Designing a nanobody against a Sphingomonas CopC domain-containing protein

The target is a CopC domain-containing protein from Sphingomonas: MRRLILSSAAAMLIAAPAFAHPDLVSSTPAADATVAPTNRVEITFSDKLTAQSVGATLEMVDMPGMRMAAPMKMKAATSVSTDGMTLIATTSKPLPKGTYKLTYHVASADTHGVDGDLAFTVQ

The starting nanobody, numbered sequentially along its chain, is: DVQLVESGGGVVQPGGSLRLSCVASGYPVSRMLIGWYRQAPGKEREKVAHINPDGRTGYADSAKGRFTISRDESKNTVYLQMNSLRPEDTAAYYCRAFGFEDIDFYWGQGTLVTVSS

Predicted starting complex, target first:
């Protein structure tokens, strides 16, 4: 059965307002995963990101044999993939063993922002 | 380029005290995670104490109550005050630093502590 391409005029008018913000689709490392040392964290979203409206902070939450009172901020560069769908955080060297949290803010062309975080372990 | 130089080791009798120094160059001690490690003859290297950039400290069970780690930022130096020393504290003592910004580990050359009669 033909859907209503006639609703396409309504769809193109209504569909734009229906997508208020990008949703997390996947990440590398996956949420709560344990991975080998890496210098790259990627989060792929359901919509194109506005590069000027993205940010991320990478923190080490814990290190083996050490109890930390508060997470420690790491130096990481933030970028958006060429297709606009992926937030990329990179460090100058592979992350050592420990637990990490990436806190991010992303927005799409509609300028609605989404905050989130991603936790993972390096072993 | 970060360099760590330990000093203050020596020979001391049981019950005695020593203060070890770790002088850092090339980067502020207040921005690194710095710890003291030791390796006794024939044993694995073990952590003794650490100090975080925010000044919080932690100790191995063997060191609690006897050893104190501290920091003097004006001299870019971390100390290990060792009291009530025992023969089993005999080891080479090493300073280790981790830089959160450059994501790198640094070791000193070590200073020898001998506790004997």
């Amino acid at each position: 059965m033909r859907r209503l391409i006639l609703s396409s005029a309504a769809a193109m008018l209504i569909a734009a307002p229906a997508f208020a913000h990008p949703d997390l689709v996947s990440s590398t490392p996956a949420a709560d995963a344990t991975v080998a040392p890496t210098n790259r964290v990627e989060i792929t979203f359901s919509d194109k990101l506005t590069a000027q409206s993205v940010g991320a902070t990478l923190e080490m939450v814990d290190m083996p044999g050490m109890r930390m009172a508060a997470p420690m901020k790491m130096k990481a560069a933030t970028s958006v993939s060429t297709d606009g769908m992926t937030l990329i955080a990179t460090t100058s060297k592979p992350l050592p063993k420990g637990t990490y949290k990436l806190t991010y803010h992303v927005a799409s062309a509609d300028t609605h922002g989404v905050d989130g975080d991603l936790a993972f372990t390096v072993q | 380029d970060v360099q760590l130089v330990e000093s203050g080791g020596g020979v001391v009798q049981p019950g005695g005290s020593l203060r070890l120094s770790c002088v850092a160059s090339g980067y502020p001690v207040s921005r690194m995670l710095i710890g003291w490690y030791r390796q006794a003859p024939g044993k694995e290297r073990e952590k003794v104490a650490h100090i975080n950039p925010d000044g919080r400290t932690g100790y191995a069970d063997s060191a609690k109550g006897r050893f104190t780690i501290s920091r003097d930022e004006s001299k870019n130096t971390v100390y290990l005050q060792m009291n009530s020393l025992r023969p089993e504290d005999t080891a080479a003592y090493y300073c280790r630093a981790f830089g959160f910004e450059d994501i790198d580990f640094y070791w000193g050359q070590g200073t020898l502590v001998t506790v004997s009669s």

All structures and effects described here are computed predictions of the binding interface, not measurements.

Mutant 1. With F100->M, D104->Q and F105->N in CDR3, affinity is estimated to be far lower than that of the parent sequence, the best design so far. In the parent, F100 packs against target M60, M72 and M74, D104 forms a salt bridge with target K93, and F105 rests on target M63 and P96. The mutant has no reliably modelled pose. It gives up aromatic surface and a charge pair together, so the loss cannot be assigned to any one edit.

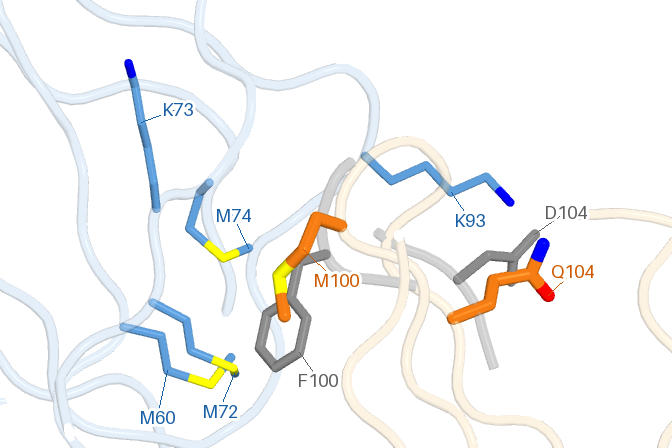
F100->M and D104->Q near target M60, M72, M74 and K93, with old side chains in gray, new ones in orange and target residues in blue. Each close-up shows one of several predicted models, with close polar atoms joined by dashes; a bond that most other predictions lack is treated as absent in the text.

Mutant 2. For the mutant combining N52->Y in CDR2 with F98->W and F105->I in CDR3, predicted affinity declines steeply. The parent's N52 only grazes target M68 and A69, whereas F98 lies against target M60, M63, M74 and P96, sharing M63 and P96 with F105. No convincing complex emerges. Larger side chains at 52 and 98 may crowd the interface, and isoleucine at 105 lacks a flat ring, but these effects are not separated.

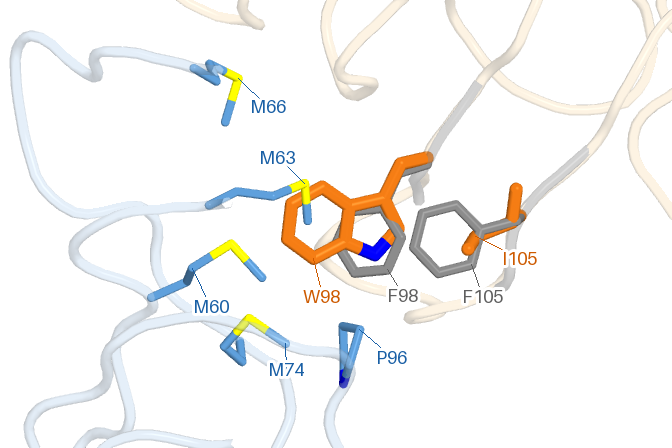
F98->W and F105->I near target M60, M63, M66, M74 and P96, with the mutant laid onto the parent's pose.

Mutant 3. If L33->Q were made in CDR1, binding would probably be compromised. L33 packs against target M66, a natural pairing of nonpolar side chains. A polar amide may be a poorer partner in this setting, although the mutant's placement is too uncertain to show what the glutamine does.

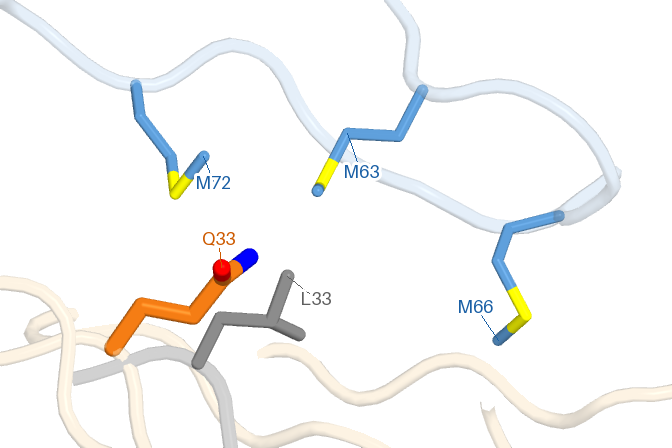
L33->Q near target M63, M66 and M72.

Mutant 4. Together, R56->Y in CDR2 and R96->S and F105->W in CDR3 are likely beneficial for binding, and the mutant becomes the parent sequence. Where R56 packs only on target A69, Y56 also lies against target R67, plausibly replacing a like charge with a ring on which arginine can rest. W105 keeps the contact with target M63 and exchanges P96 for M66, offering a broad aromatic face to the methionines. Neither residue at binder position 96 touches the target consistently. The gain belongs to the edits as a group.

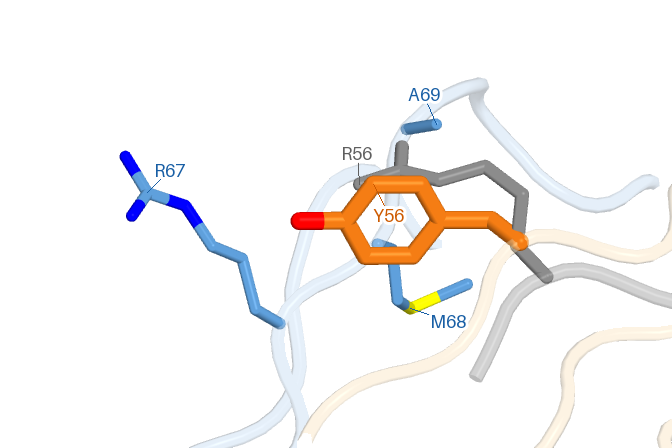
R56->Y near target R67, M68 and A69.

Mutant 5. When introduced into the new parent, L33->Q and N52->S have little net effect on predicted binding, and neither is kept. Q33 extends the leucine's contact with target M66 to M63 and M68, and hydrogen bonds to the M66 backbone. S52 packs on target M68, which the asparagine only brushes. Elsewhere, binder D54 gains a hydrogen bond to the backbone of target A70 and F100 picks up target M74, while F98 loses M74 and framework residues Y37 and K47 lose their packing on M66. Glutamine is thus tolerated here, unlike in mutant 3, perhaps because of the serine or the changed parent.

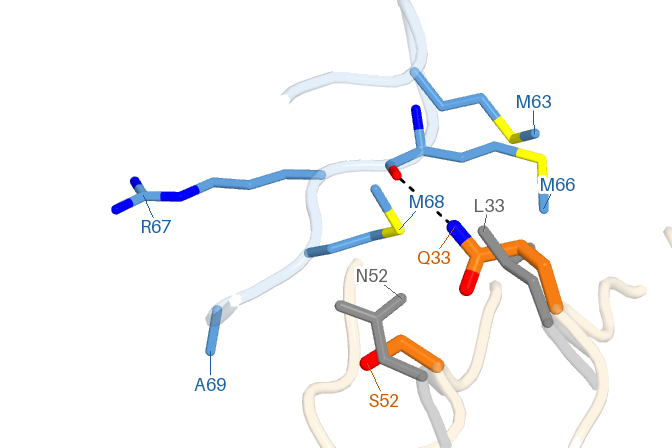
L33->Q and N52->S near target M63, M66, R67, M68 and A69.

Mutant 6. The CDR2 pair N52->S and D54->S likely favors complex formation, and both edits pass into the parent sequence. S52 replaces glancing contacts with packing on target M68 and a hydrogen bond to its backbone. Position 54 remains peripheral, skimming target A69 and A70 before the edit and M68 and A70 after it. Binder L33 now reaches M68 as well, although H50 stops packing on target R67. The small serine may let this target loop settle closer, but a contribution from D54->S cannot be excluded.

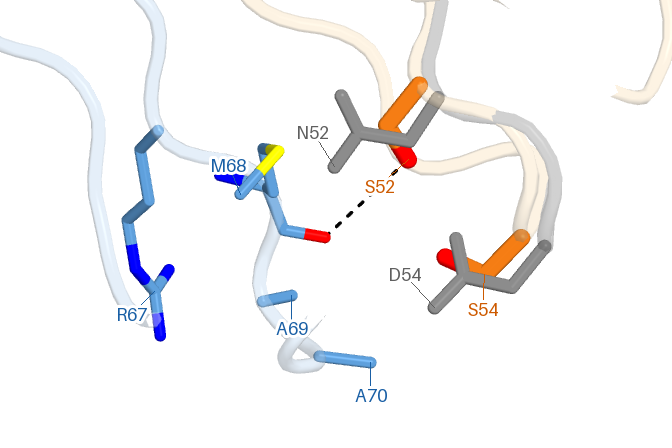
N52->S and D54->S near target R67, M68, A69 and A70.

Mutant 7. The F100->M mutant's affinity is estimated to be much lower than that of the parent sequence. F100 packs on target M68, M72 and M74. Methionine retains M72 and M74 and makes a backbone-to-backbone hydrogen bond with target K75, but it loses M68. Binder Y56 also loses M68, and L33 shifts from M68 to M72. The rigid phenyl ring appears to hold these methionines together in a way that a flexible chain cannot, which may also explain part of the decline in mutant 1.

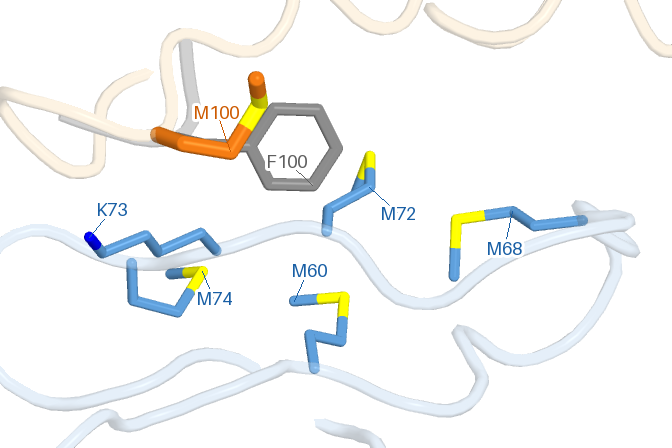
F100->M near target M60, M68, M72, K73 and M74.

Mutant 8. For the mutant carrying S54->L and Y56->I in CDR2 and D102->N in CDR3, predicted affinity falls sharply. The parent's Y56 hydrogen bonds to target R67 and packs along R67, M68 and A69, whereas I56 reaches only A69. L54 just grazes target A70, and position 102 stays in marginal contact with target S92 and K93. Binder L33 and S52 both lose their packing on M68. Removal of the tyrosine's ring and hydroxyl is a plausible cause, though it is not tested alone.

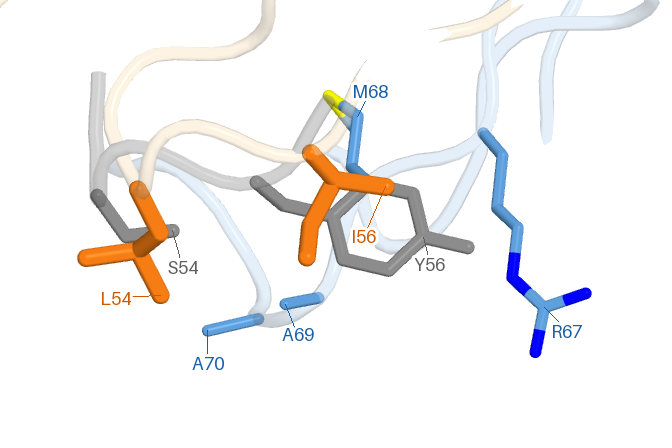
Y56->I and S54->L near target R67, M68, A69 and A70.

Mutant 9. If P53->T in CDR2 were combined with D102->S and I103->L in CDR3, binding would probably be severely compromised. In the parent, P53 packs on target M72, I103 fits against target M74, T91 and K93, and D102 scarcely meets the target. The mutant cannot be placed with confidence. Threonine removes proline's constraint on the backbone and leucine moves the side-chain branch point, so either could disturb the fit.

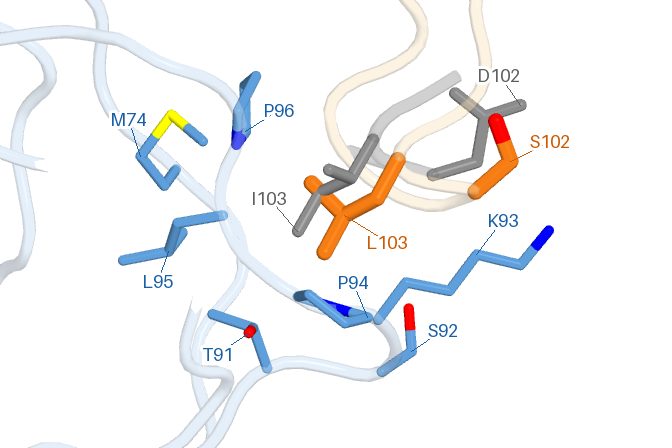
I103->L and D102->S near target M74, T91, S92, K93 and P96.

Mutant 10. G35->L in CDR1 together with P53->E in CDR2 is likely highly detrimental to binding relative to the parent sequence. G35 lies just within reach of target M66, and P53 supplies a nonpolar contact for target M72. No dependable pose is found. Leucine may take up room that M66 needs, while glutamate would put a charge beside a methionine.

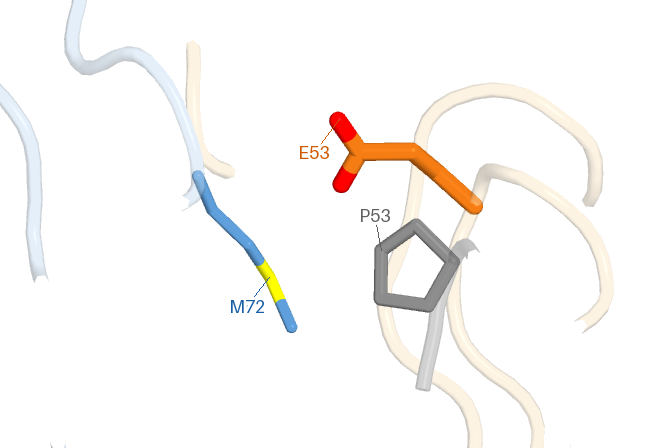
P53->E near target M72.

Mutant 11. When introduced alone, F100->W greatly impairs predicted binding. The parent's phenylalanine sits among target M68, M72 and M74, and the tryptophan mutant yields no trustworthy complex. Since methionine also fares poorly here, neither hydrophobicity nor aromaticity seems sufficient. The site probably selects for the size and shape of a phenyl ring.

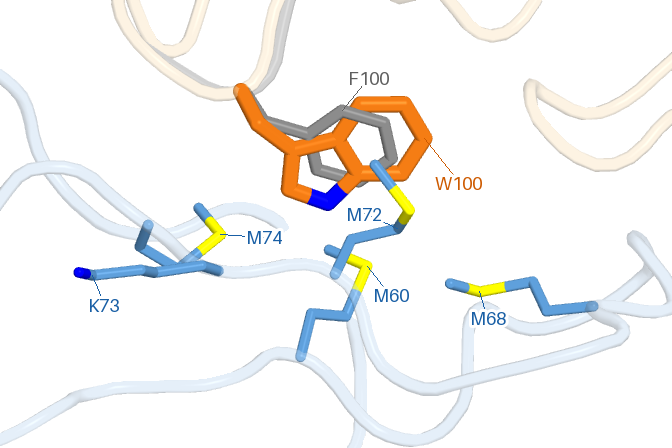
F100->W near target M60, M68, M72, K73 and M74.

Mutant 12. The combination of G35->M, F98->G and I103->L likely disfavors complex formation strongly. It adds bulk beside target M66, deletes the ring that packs on target M60, M63 and P96, and reshapes the side chain facing target M74, T91 and K93. The bound arrangement is left uncertain. A cavity at position 98 is an obvious concern, but each of the other edits resembles or repeats one from another poorly predicted mutant.

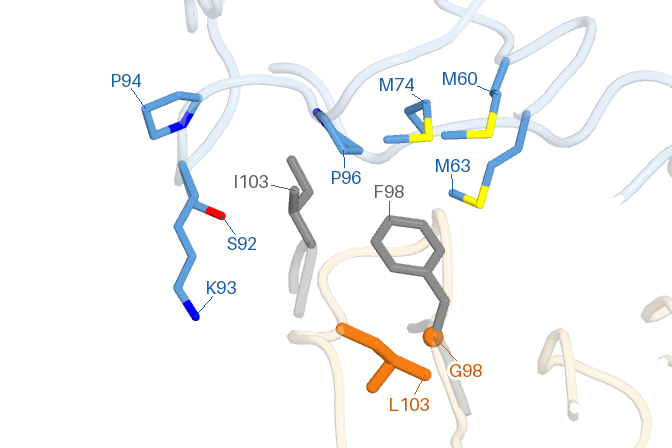
I103->L and F98->G near target M60, M63, M74, K93 and P96, with the mutant laid onto the parent's pose.

Mutant 13. With E101->N in CDR3, affinity is estimated to be higher than that of the parent sequence, and the edit is carried forward. E101 packs against target K75 without forming a salt bridge, despite their opposite charges. N101 preserves the packing and adds a hydrogen bond to the K75 backbone. The shorter, neutral amide seems better placed to meet the main chain than the carboxylate is to use the lysine's charge.

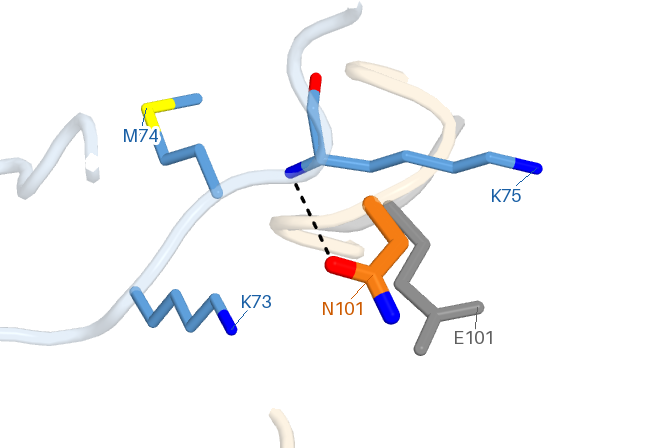
E101->N near target K73, M74 and K75.

Mutant 14. For the S52->L mutant, predicted affinity drops substantially. Leucine packs on target M68 as serine does, but its surroundings change. Binder L33 loses M68, H50 loses its hydrogen bond to the backbone of target R67, and F98 loses target M60, while K47 gains packing on target M66. The larger side chain probably displaces the target loop, so a hydrophobic partner for methionine helps only where there is room for it.

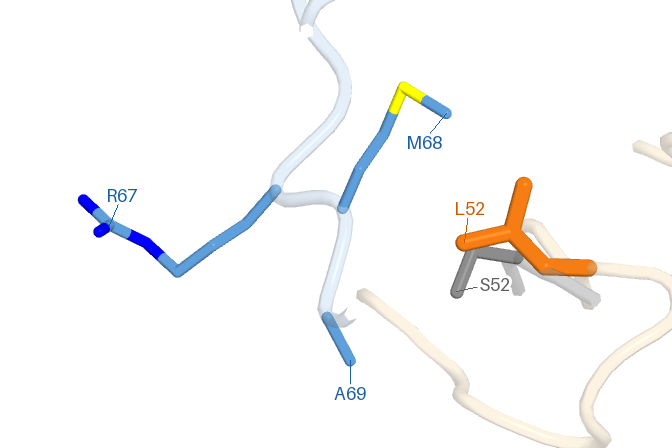
S52->L near target R67, M68 and A69.

Mutant 15. If H50->F were made in CDR2, binding would probably be much weaker. H50 both packs on target M66 and hydrogen bonds to the backbone of target R67. Phenylalanine packs on M66 and R67 but has no ring nitrogen to make that bond. Binder L33 also loses target M68, although K47 gains packing on M66. The histidine's polar contact appears to help position the loop.

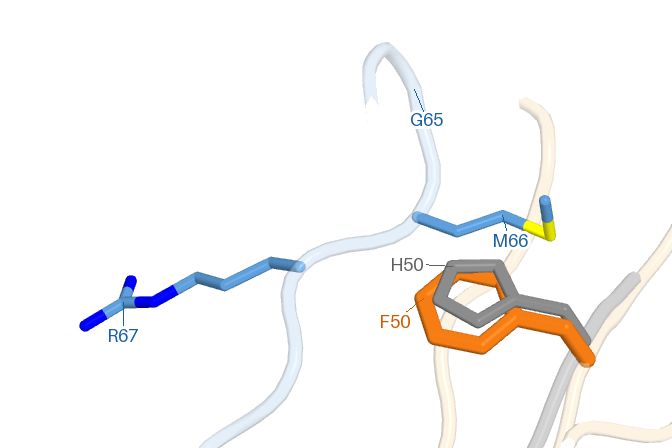
H50->F near target G65, M66 and R67.

Mutant 16. L33->A is likely very detrimental to binding relative to the parent sequence. Leucine spans target M63, M66 and M68, whereas alanine reaches only M66. Binder S52 shifts from M68 to M66, F100 picks up M63, and N101 gains a backbone-to-backbone hydrogen bond with target K75. However, binder K47 and H50 lose their hydrogen bonds to the backbone of target G65 and R67. Given that glutamine spans the same methionines in mutant 5, position 33 seems to need enough length to support the loop.

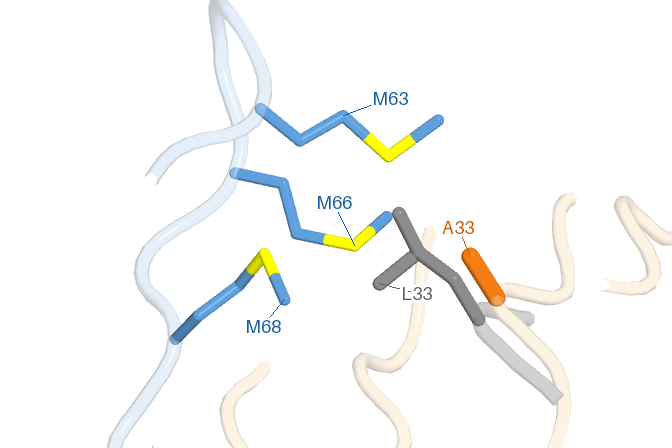
L33->A near target M63, M66 and M68.

Mutant 17. When introduced into the parent sequence, F98->Y is predicted to impair binding severely. F98 packs against target M60, M63 and P96, and the mutant has no well-defined pose. Tyrosine adds only a hydroxyl group, which suggests that this nonpolar site offers it neither space nor a hydrogen-bonding partner.

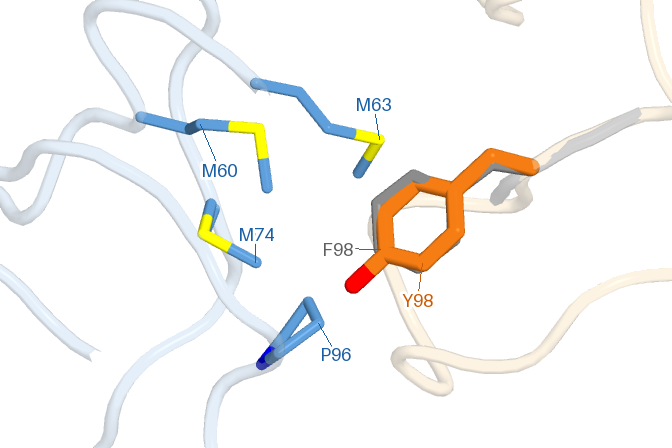
F98->Y near target M60, M63, M74 and P96.

The best design overall is mutant 13, which carries N52->S, D54->S, R56->Y, R96->S, E101->N and F105->W. Its interface is modelled with confidence, and it is predicted to bind far better than the starting nanobody.

Its sequence is: DVQLVESGGGVVQPGGSLRLSCVASGYPVSRMLIGWYRQAPGKEREKVAHISPSGYTGYADSAKGRFTISRDESKNTVYLQMNSLRPEDTAAYYCSAFGFNDIDWYWGQGTLVTVSS

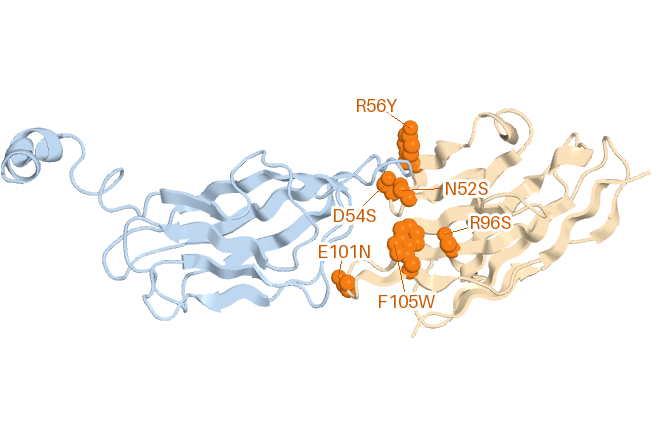
The whole final complex, with the target in pale blue, the binder in pale orange and side chains that differ from the start as orange spheres.

The predictions favor a binder that fits closely around the target's methionines: M60 on a strand, and M63, M66, M68, M72 and M74 in loops. Binder F98 and F100 carry much of this packing, and phenylalanine is preferred to every replacement tried at either position. L33 supplies the reach to span M63, M66 and M68. P53, I103 and W105 complete the nonpolar surface, although their individual contributions are not isolated.

Around this packing, the models favor polar contacts with the target's backbone, from binder K47 to G65, H50 to R67 and N101 to K75. They also favor a small residue such as serine at binder position 52 and, less certainly, tyrosine at 56 beside target R67 and aspartate at 104 opposite target K93. The changes to avoid are added bulk at 52 and probably 35, a shortened side chain at 33, loss of the hydrogen-bonding ring at 50, and even conservative substitutions at 98 and 100.